Client: The target is Surface-adhesin protein E-like domain-containing protein: MKKNKLKNFLFIGTLIFSPPTYAEFVWVHFSHNKVATFFYDPSTLKENKHFKDILILANYTKPNRSGEHSVIVKQKFDCKRARYKIMRLESHALKNGKGPVITEYPGQKQWRPVVSSTPDSDLLKIICLK

The starting antibody Fv, numbered sequentially along each chain, is: VH: QVQLKESGPGLVAPSQSLSITCTVSGFSLTSSNVSWIRQPPGKGLEWLGVIIADGYKYYNSAFLSRLSISKDNSKSQVFLKMNSLQTDDTAIYYCVRIEGPVMDVWGAGTTVTVSS VL: DVLMTQTPLSLPVSLGDQASISCRSSQSPNNPYELSTFEWYLQKPGQSPQLLIYKISNRFSGVPDRFSGSGSGTDFTLKINRVEAEDLGLYYCFQTNKDQDTFGGGTKLEIK

Co-folded model of the target and the binder:
């Protein structure tokens, strides 16, 4: 298990493991469901035409069996076709993306549709048309 | 060295309660999670439940009404209690450390026989 | 509830054969936010189970490279390239989901 991949999200810190020159994330709430509360950091928005890359924080209501309390997710949105792709997901032992990384998932190849009345649709409305 | 050791009653009568103690060493229950798994004779593995470092618990839905997991962090002990035993609760009972995403270290197991 | 169906129930082999064990899950949460994992365990005769493969295809520490895991969606496979005597025993697939963990029914790898 790799606990120091946080700097690969980063622009976020070093292996000795203070991010001495980086600002903390400023997490802005945008949605919730039964299992999590969702935030994004507007300063991490990157735009290329109709594509938007953004970091998302999800704080789980309860940890899972492995003690994972939160995830930081790099997600790409296609604003034109209303679809998204998870580029990387990193789970953390504490809420708000704090504590050691427990699980990392690499990027996905397949696009997924943004389904209405989901956290993804809430964020799409925020970052794509406004 | 990381170790988990189960200690149980051996023989229990039907309708009675089972209590098993898992004593751990080489790691802290405040930073690791412990799962309970059983194996009836000649059958496969069956997950029973888990207690998380911070005290959350999850149970197999089939056992939810009669199963209870607790721990004492200062004694390095995890406890399994199962009520209303039947003969098909005869099994080897394991406690298992969850470290990161995986069950990495298993106890040797303790055999519980439910019989008149 | 997730059901895990392993096939075959018994797999007789000669030493040096390639072995392949399949596991099918009744549900495939396709949402990475659910943090589901898939693992393979081996229980050698008279021993406690031991982890072989985690996150579908990652070998656990000390596991020989003749073991490989693969799969996606609901279908998962464990392969053993050249079976050795120490590989004999019961193999279990295992899936985690939110607050429930589930083992497959097991596959006995044994000598013909």
């Amino acid at each position: 298990m790799k606990k120091n991949k946080l700097k690969n999200f980063l622009f976020i810190g070093t292996l000795i493991f203070s991010p001495p020159t980086y600002a903390e994330f400023v997490w802005v709430h945008f949605s919730h469901n039964k299992v999590a509360t969702f935030f994004y950091d507007p300063s991490t928005l990157k735009e290329n035409k109709h594509f938007k890359d953004i970091l998302i924080l999800a704080n789980y209501t309860k940890p899972n069996r492995s003690g994972e309390h939160s995830v930081i997710v790099k997600q790409k949105f296609d604003c034109k076709r209303a679809r998204y792709k998870i580029m990387r997901l990193e789970s953390h032992a504490l809420k708000n993306g704090k504590g050691p990384v427990i699980t990392e998932y690499p990027g996905q190849k397949q696009w997924r549709p943004v389904v209405s009345s989901t956290p993804d649709s809430d964020l799409l409305k925020i970052i794509c048309l406004k | 060295q990381v170790q988990l050791k189960e200690s149980g009653p051996g023989l229990v009568a039907p309708s009675q309660s089972l209590s098993i103690t898992c004593t751990v060493s080489g790691f802290s229950l405040t930073s690791s999670n412990v799962s309970w798994i059983r194996q009836p004779p000649g059958k496969g593995l069956e997950w029973l439940g888990v207690i998380i470092a911070d005290g959350y618990k999850y149970y197999n839905s089939a056992f939810l009404s009669r199963l209870s997991i607790s721990k004492d962090n200062s004694k390095s002990q995890v406890f399994l209690k199962m009520n209303s035993l039947q003969t098909d609760d005869t099994a080897i009972y394991y406690c298992v450390r969850i470290e990161g995403p995986v069950m990495d270290v298993w106890g040797a197991g303790t055999t519980v026989t439910v019989s008149s | 509830d997730v059901l895990m169906t392993q096939t075959p129930l018994s797999l007789p082999v000669s030493l040096g054969d390639q072995a392949s064990i399949s596991c099918r899950s009744s549900q495939s949460p396709n949402n990475p936010y659910e943090l589901s994992t898939f693992e393979w365990y081996l229980q050698k005769p008279g021993q406690s189970p031991q982890l072989l493969i985690y996150k579908i295809s990652n070998r656990f520490s000390g596991v020989p490279d003749r073991f490989s895991g693969s799969g996606s969606g609901t279908d998962f496979t464990l392969k053993i390239n050249r079976v050795e005597a120490e590989d004999l025993g019961l193999y279990y697939c295992f899936q985690t989901n939110k607050d429930q963990d589930t083992f497959g029914g097991g596959t006995k790898l044994e000598i013909k």

Consultant: Every structure and binding effect discussed here is computed, not measured.

Client: The first step is heavy-chain Y to F at position 58 and light-chain P to L at position 29. The tyrosine hydrogen-bonds to target P63's backbone; the proline has no stable contact. How does this look for binding?

Consultant: Promising: predicted binding improves, making this the reference, the design we build on. Heavy-chain F58 trades that bond for packing against target N64 and R65, which may help, while light-chain L29 stays uninvolved.

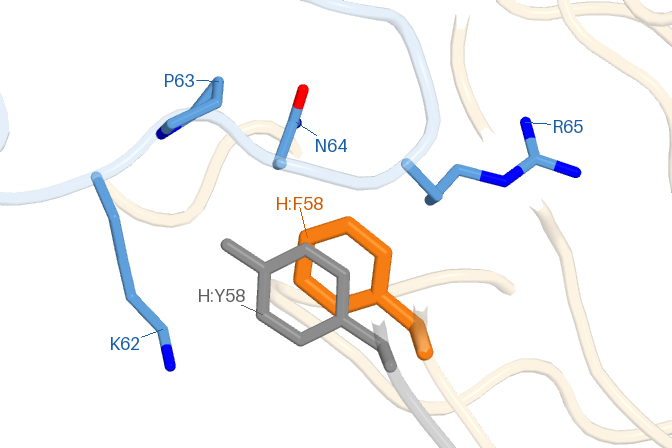
Heavy-chain Y (gray) to F (orange) at position 58, with target K62 through R65 (blue). In every panel, a dashed line is a polar contact in that particular model; the description keeps to bonds found in a majority of the models.

Client: Next come heavy-chain V to P at position 102 and light-chain T to S at position 96, D to Y at 99, and D to E at 101. Only light-chain T96 and D101 engage, respectively touching and salt-bridging target R65. Up, down, or flat?

Consultant: Up, as modelled; this becomes the reference. Heavy-chain P102 meets target R65, light-chain S96 and T37 hydrogen-bond to it, and light-chain Y99 reaches target V35. Together these plausibly outweigh the salt bridge lost at light-chain E101.

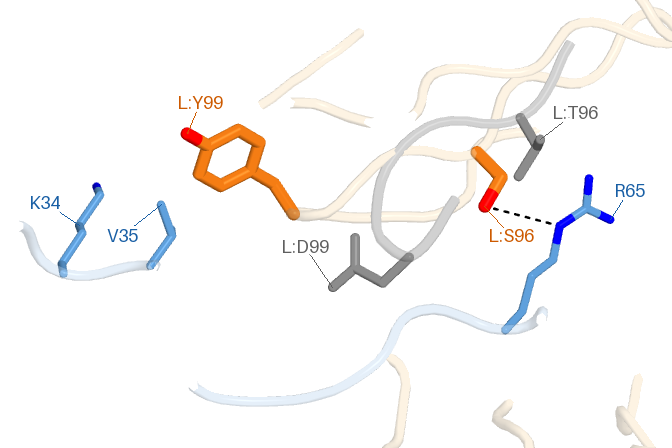
Light-chain T to S at position 96 and D to Y at 99, with target K34, V35 and R65.

Client: Consider heavy-chain P to Y at position 102 and light-chain Y to K at position 33. The proline touches target R65; the tyrosine nestles among target F38, V71, V73 and I86, hydrogen-bonding to Y60 and Q75. Keep, cut, or indifferent?

Consultant: Cut; predicted binding worsens. Light-chain K33 keeps both bonds and salt-bridges target D120, but leaves F38 and V71. That greasy patch probably prefers a ring, though heavy-chain Y102 also only grazes target R65.

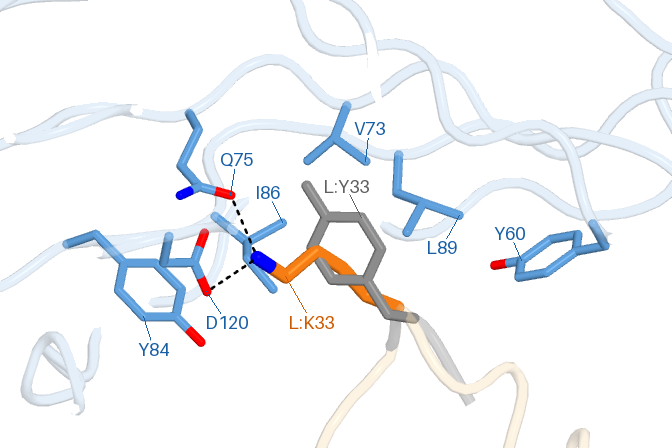
Light-chain Y to K at position 33, with target V73, Q75, I86 and D120.

Client: Take heavy-chain N to P at position 33, G to D at 55 and F to Y at 58, plus light-chain N to D at position 30. In order, the originals bond to target R65's backbone, lack stable contact, touch target N64 and R65, and make backbone bonds to target Q108 and R112. True or false: this costs binding.

Consultant: True, predicted binding drops. Heavy-chain Y58 gains a bond to target R65, but heavy-chain P33, now against target S66, cannot donate one, and light-chain D30 loses target R112. Those losses may dominate.

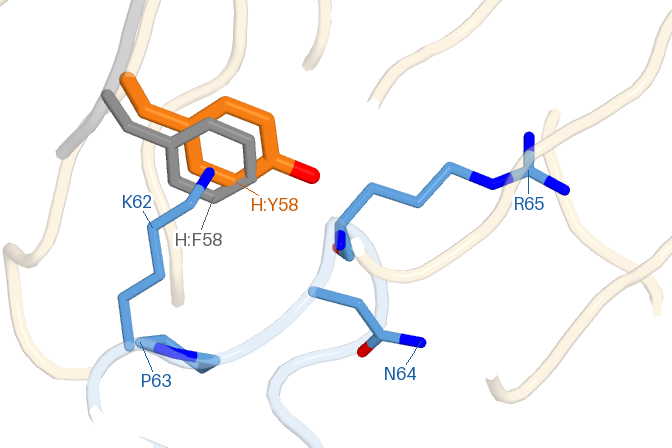
Heavy-chain F to Y at position 58, with target N64 and R65.

Client: Now heavy-chain F to Y at position 58 and D to I at 104, with light-chain S to T at position 96 and K to P at 98. The phenylalanine touches target N64 and R65, the aspartate nothing consistently, the serine target R65, and the lysine target Y60 and K62. Does this undermine the reference?

Consultant: Yes, severely, in the prediction. Heavy-chain Y58 shifts to target K62, light-chain P98 scarcely engages, and light-chain T96 and T37 make no hydrogen bonds to target R65. Leaving that arginine short of partners probably contributes.

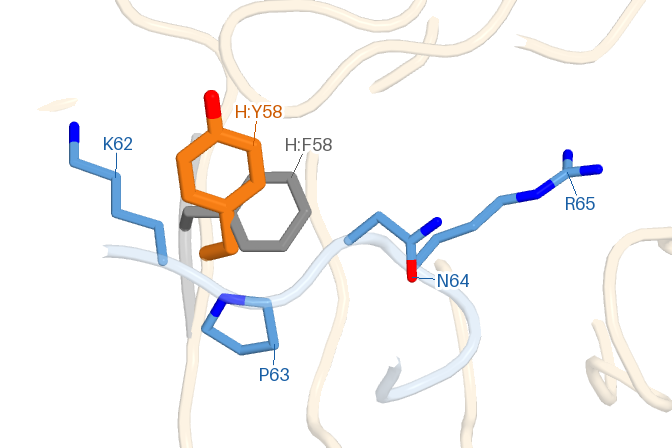
Heavy-chain F to Y at position 58, with target K62 through R65.

Client: How do light-chain L to I at position 35 and E to D at 39 look? The leucine contacts target Y60, E68, V71 and Y105; the glutamate salt-bridges target R65.

Consultant: Very poor; predicted binding deteriorates sharply, with no reliable placement to inspect. Isoleucine's earlier branching may fit badly, or the shorter aspartate may miss the arginine. Even conservative substitutions alter geometry.

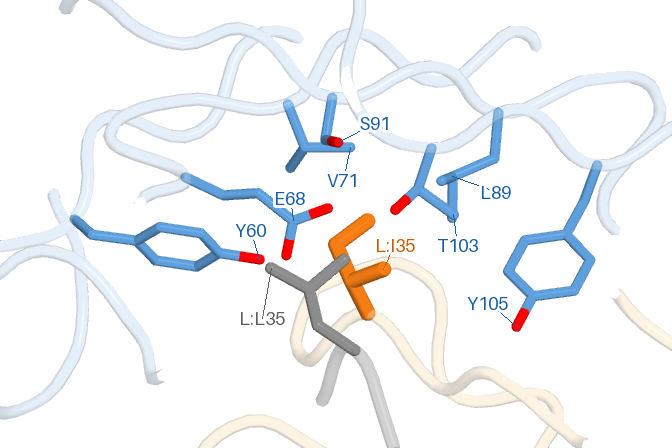
Light-chain L to I at position 35, with target Y60, E68, V71 and Y105.

Client: Next are heavy-chain N to L at position 33 and Y to V at 56, with light-chain L to Y at position 35 and S to Y at 96. The asparagine and serine bond to target R65, the tyrosine covers target K62 and P63, and the leucine sits by target Y60 and Y105. Up, down, or flat?

Consultant: Far down, by prediction, and the complex is too uncertain to read. The new tyrosines might crowd sites suited to smaller residues.

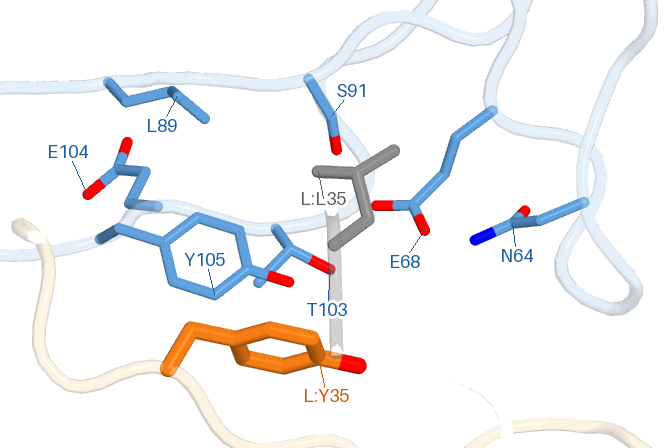
Light-chain L to Y at position 35, overlaid on the reference pose, with target E68, L89 and Y105.

Client: Give me a call on heavy-chain D to E at position 54, P to I at 102 and M to L at 103, plus light-chain Y to L at position 33. The aspartate bonds to target H69, the proline touches target R65, the methionine grazes it, and the tyrosine fills the patch around target V73.

Consultant: Cut; computed binding worsens greatly, without a trustworthy pose. Leucine cannot replace tyrosine's hydrogen bond to target Q75, one possible cause among four substitutions.

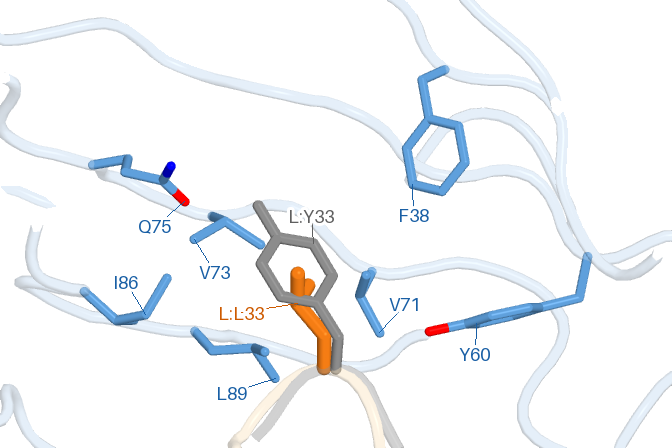
Light-chain Y to L at position 33, with target F38, V73 and Q75.

Client: Take heavy-chain N to Q at position 33 and Y to R at 56, with light-chain S to T at position 96 and N to S at 97. Respectively, the originals meet target R65, K62 and P63, R65 again, and faintly N64. True or false: this costs binding.

Consultant: True, a large loss is predicted. No dependable contacts explain it, though arginine beside target K62 could bring charge repulsion.

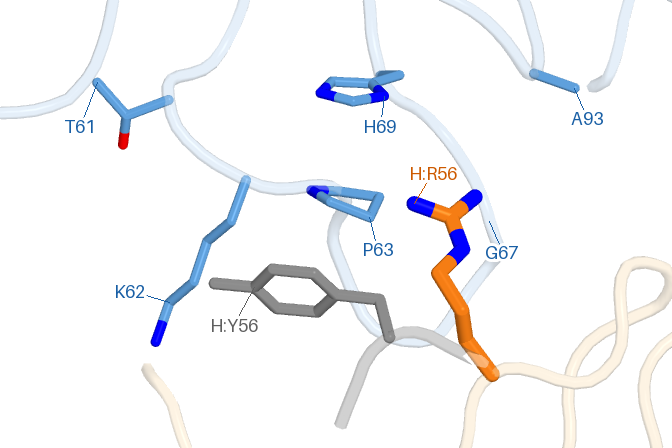
Heavy-chain Y to R at position 56, with target K62 and P63.

Client: Now heavy-chain V to S at position 50 and I to Y at 98, with light-chain N to L at position 30 and E to W at 39. The valine and isoleucine flank target R65, the glutamate salt-bridges it, and the asparagine's backbone bonds to target Q108 and R112. Does this undermine the reference?

Consultant: Yes, modelled binding falls steeply. The first three positions keep their contacts, but light-chain W39 disengages and light-chain T37 loses its bond to target R65. A new salt bridge from light-chain E101 to that arginine apparently cannot compensate.

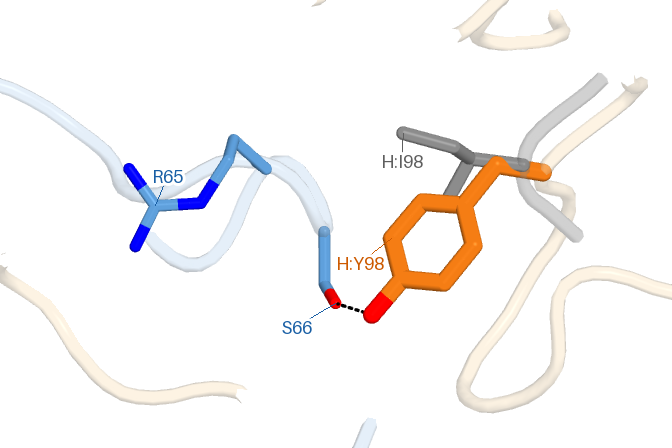
Heavy-chain I to Y at position 98, with target R65 and S66.

Client: This step has heavy-chain A to S at position 53, F to Y at 58 and E to S at 99, plus light-chain K to I at position 98. The phenylalanine touches target N64 and R65, the lysine target Y60 and K62, the others nothing consistently. How does it look?

Consultant: Promising: predicted binding improves, giving a new reference. Light-chain I98 lies against target V35, Y60 and N64, its backbone bonding to K62. Heavy-chain Y58 adds target K62 and a bond to R65's backbone. Broader packing may help, but that tyrosine also appears in losing steps, and no substitution is isolated.

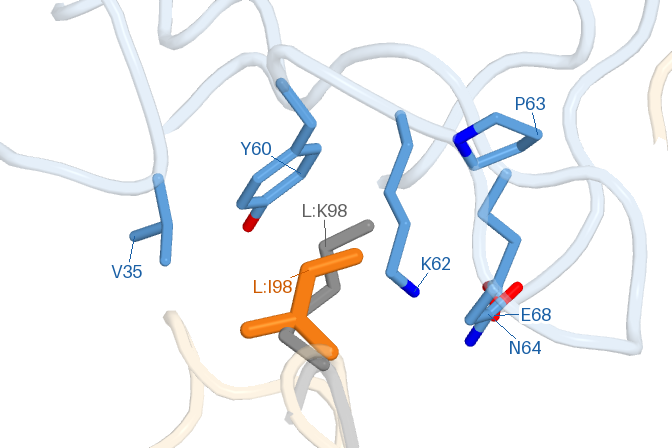
Light-chain K to I at position 98, with target V35, Y60, K62 and N64.

Client: Next, heavy-chain I to A at position 52 and Y to V at 58, with light-chain N to R at position 30 and Y to E at 99. In order, they contact target R65 and G67; K62, N64 and R65; R112; and V35. Up, down, or flat?

Consultant: Sharply down, as computed. Light-chain E99 salt-bridges target K34, but the smaller heavy-chain residues nearly abandon the target's R65 loop, probably the greater effect.

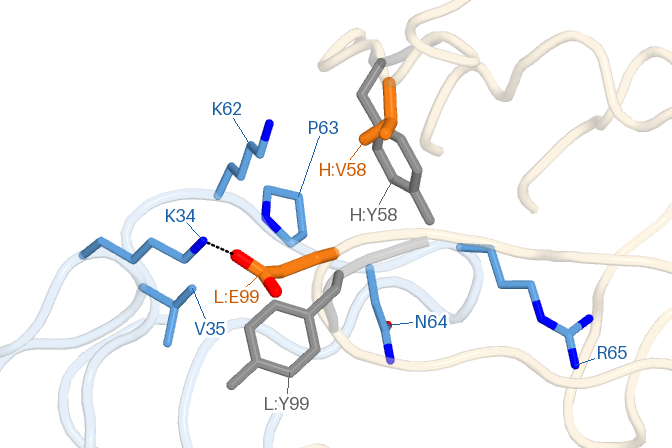
Heavy-chain Y to V at position 58 and light-chain Y to E at position 99, with target K34, V35, P63 and R65.

Client: Consider heavy-chain I to T at position 52 and light-chain Y to W at position 99. The isoleucine rests on target R65 and G67, the tyrosine on target V35. Keep, cut, or indifferent?

Consultant: Cut; expected binding is much worse. The tryptophan retains target V35, but the threonine merely brushes target N64, and heavy-chain D54 loses target H69. This suggests heavy-chain position 52 needs hydrophobic bulk.

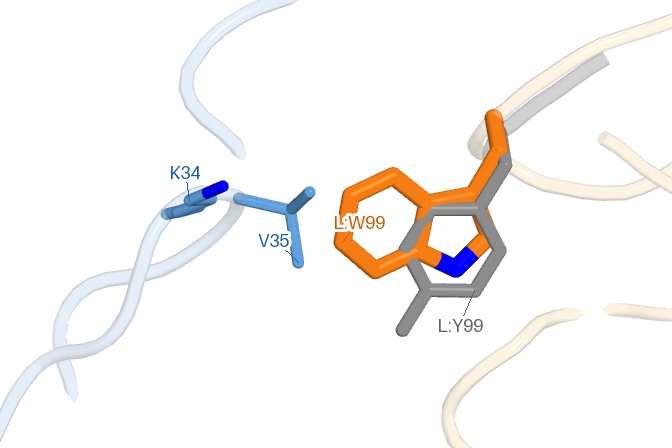
Light-chain Y to W at position 99, with target K34 and V35.

Client: Take light-chain N to D at position 31, S to T at 96, I to F at 98 and E to D at 101. The asparagine grazes target R112, the serine bonds to target R65, the isoleucine touches target V35, Y60, K62 and N64, and the glutamate skims target R65. True or false: this costs binding.

Consultant: True, heavily, by prediction. Light-chain D101 salt-bridges target R65, but light-chain T96 and F98 lack the hydrogen bonds to target R65 and K62, and heavy-chain Y58 moves its bond to target P63. The hydrogen-bond network seems to matter more.

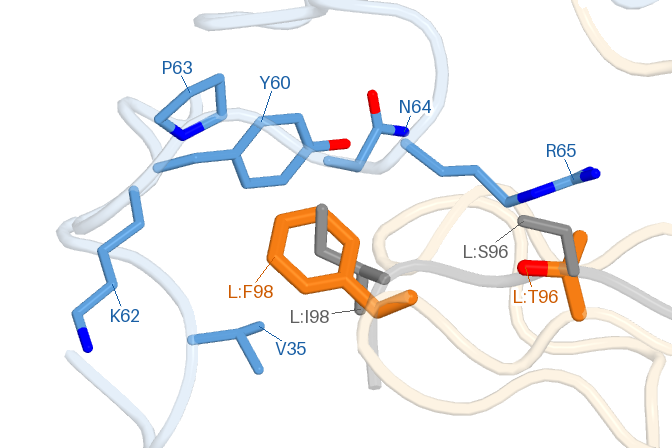
Light-chain I to F at position 98 and S to T at 96, with target Y60, K62 and R65.

Client: Now heavy-chain Y to H at position 56, with light-chain Y to N at position 33, T to S at 37 and N to D at 97. Respectively, they meet target K62 and P63, the V73 patch, R65, and faintly N64. Does this undermine the reference?

Consultant: Yes, predicted binding is far worse, and no credible arrangement emerges. Asparagine is probably too small and polar for that patch, though the other substitutions may contribute.

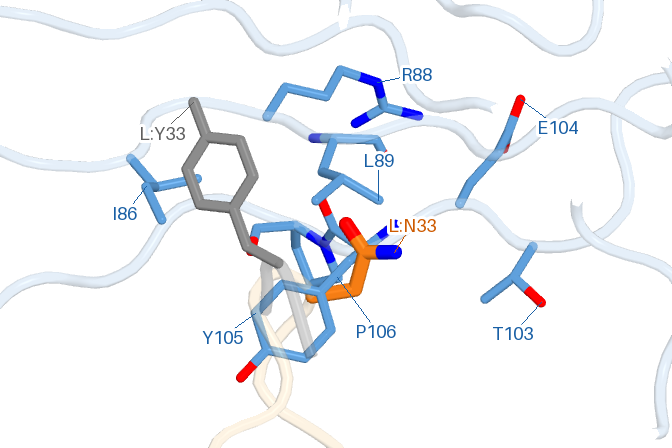
Light-chain Y to N at position 33, overlaid on the reference pose, with target I86, L89 and Y105.

Client: Which design comes out best?

Consultant: The reference from step eleven, predicted to bind far better than the start. It carries heavy-chain S53, S99 and P102, with Y58 restored, and light-chain L29, S96, I98, Y99 and E101: VH: QVQLKESGPGLVAPSQSLSITCTVSGFSLTSSNVSWIRQPPGKGLEWLGVIISDGYKYYNSAFLSRLSISKDNSKSQVFLKMNSLQTDDTAIYYCVRISGPPMDVWGAGTTVTVSS VL: DVLMTQTPLSLPVSLGDQASISCRSSQSLNNPYELSTFEWYLQKPGQSPQLLIYKISNRFSGVPDRFSGSGSGTDFTLKINRVEAEDLGLYYCFQSNIYQETFGGGTKLEIK

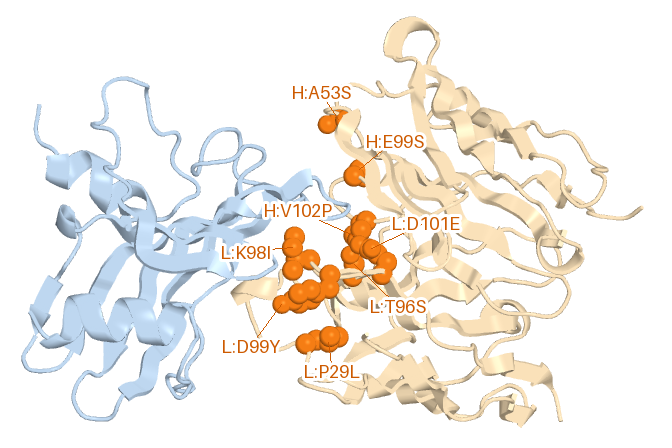
The final complex, target pale blue and binder pale orange, with side chains differing from the start as orange spheres.

Client: What does this target want from a binder?

Consultant: The predictions favor enclosing target R65, with light-chain E39 answering its charge, light-chain S96 and T37 supplying hydrogen bonds, and nonpolar heavy-chain V50, I52, I98 and P102 around it. They favor rings at heavy-chain positions 56 and 58 along that loop, light-chain Y33 on the hydrophobic strands beside target Q75, and aliphatic light-chain L35 and I98 against target Y60.

Because substitutions come in groups, individual preferences remain inferences. Still, the predictions argue against shrinking heavy-chain I52 or Y58, replacing light-chain Y33, L35 or E39, enlarging light-chain S96, or sacrificing packing and hydrogen bonds for a new salt bridge.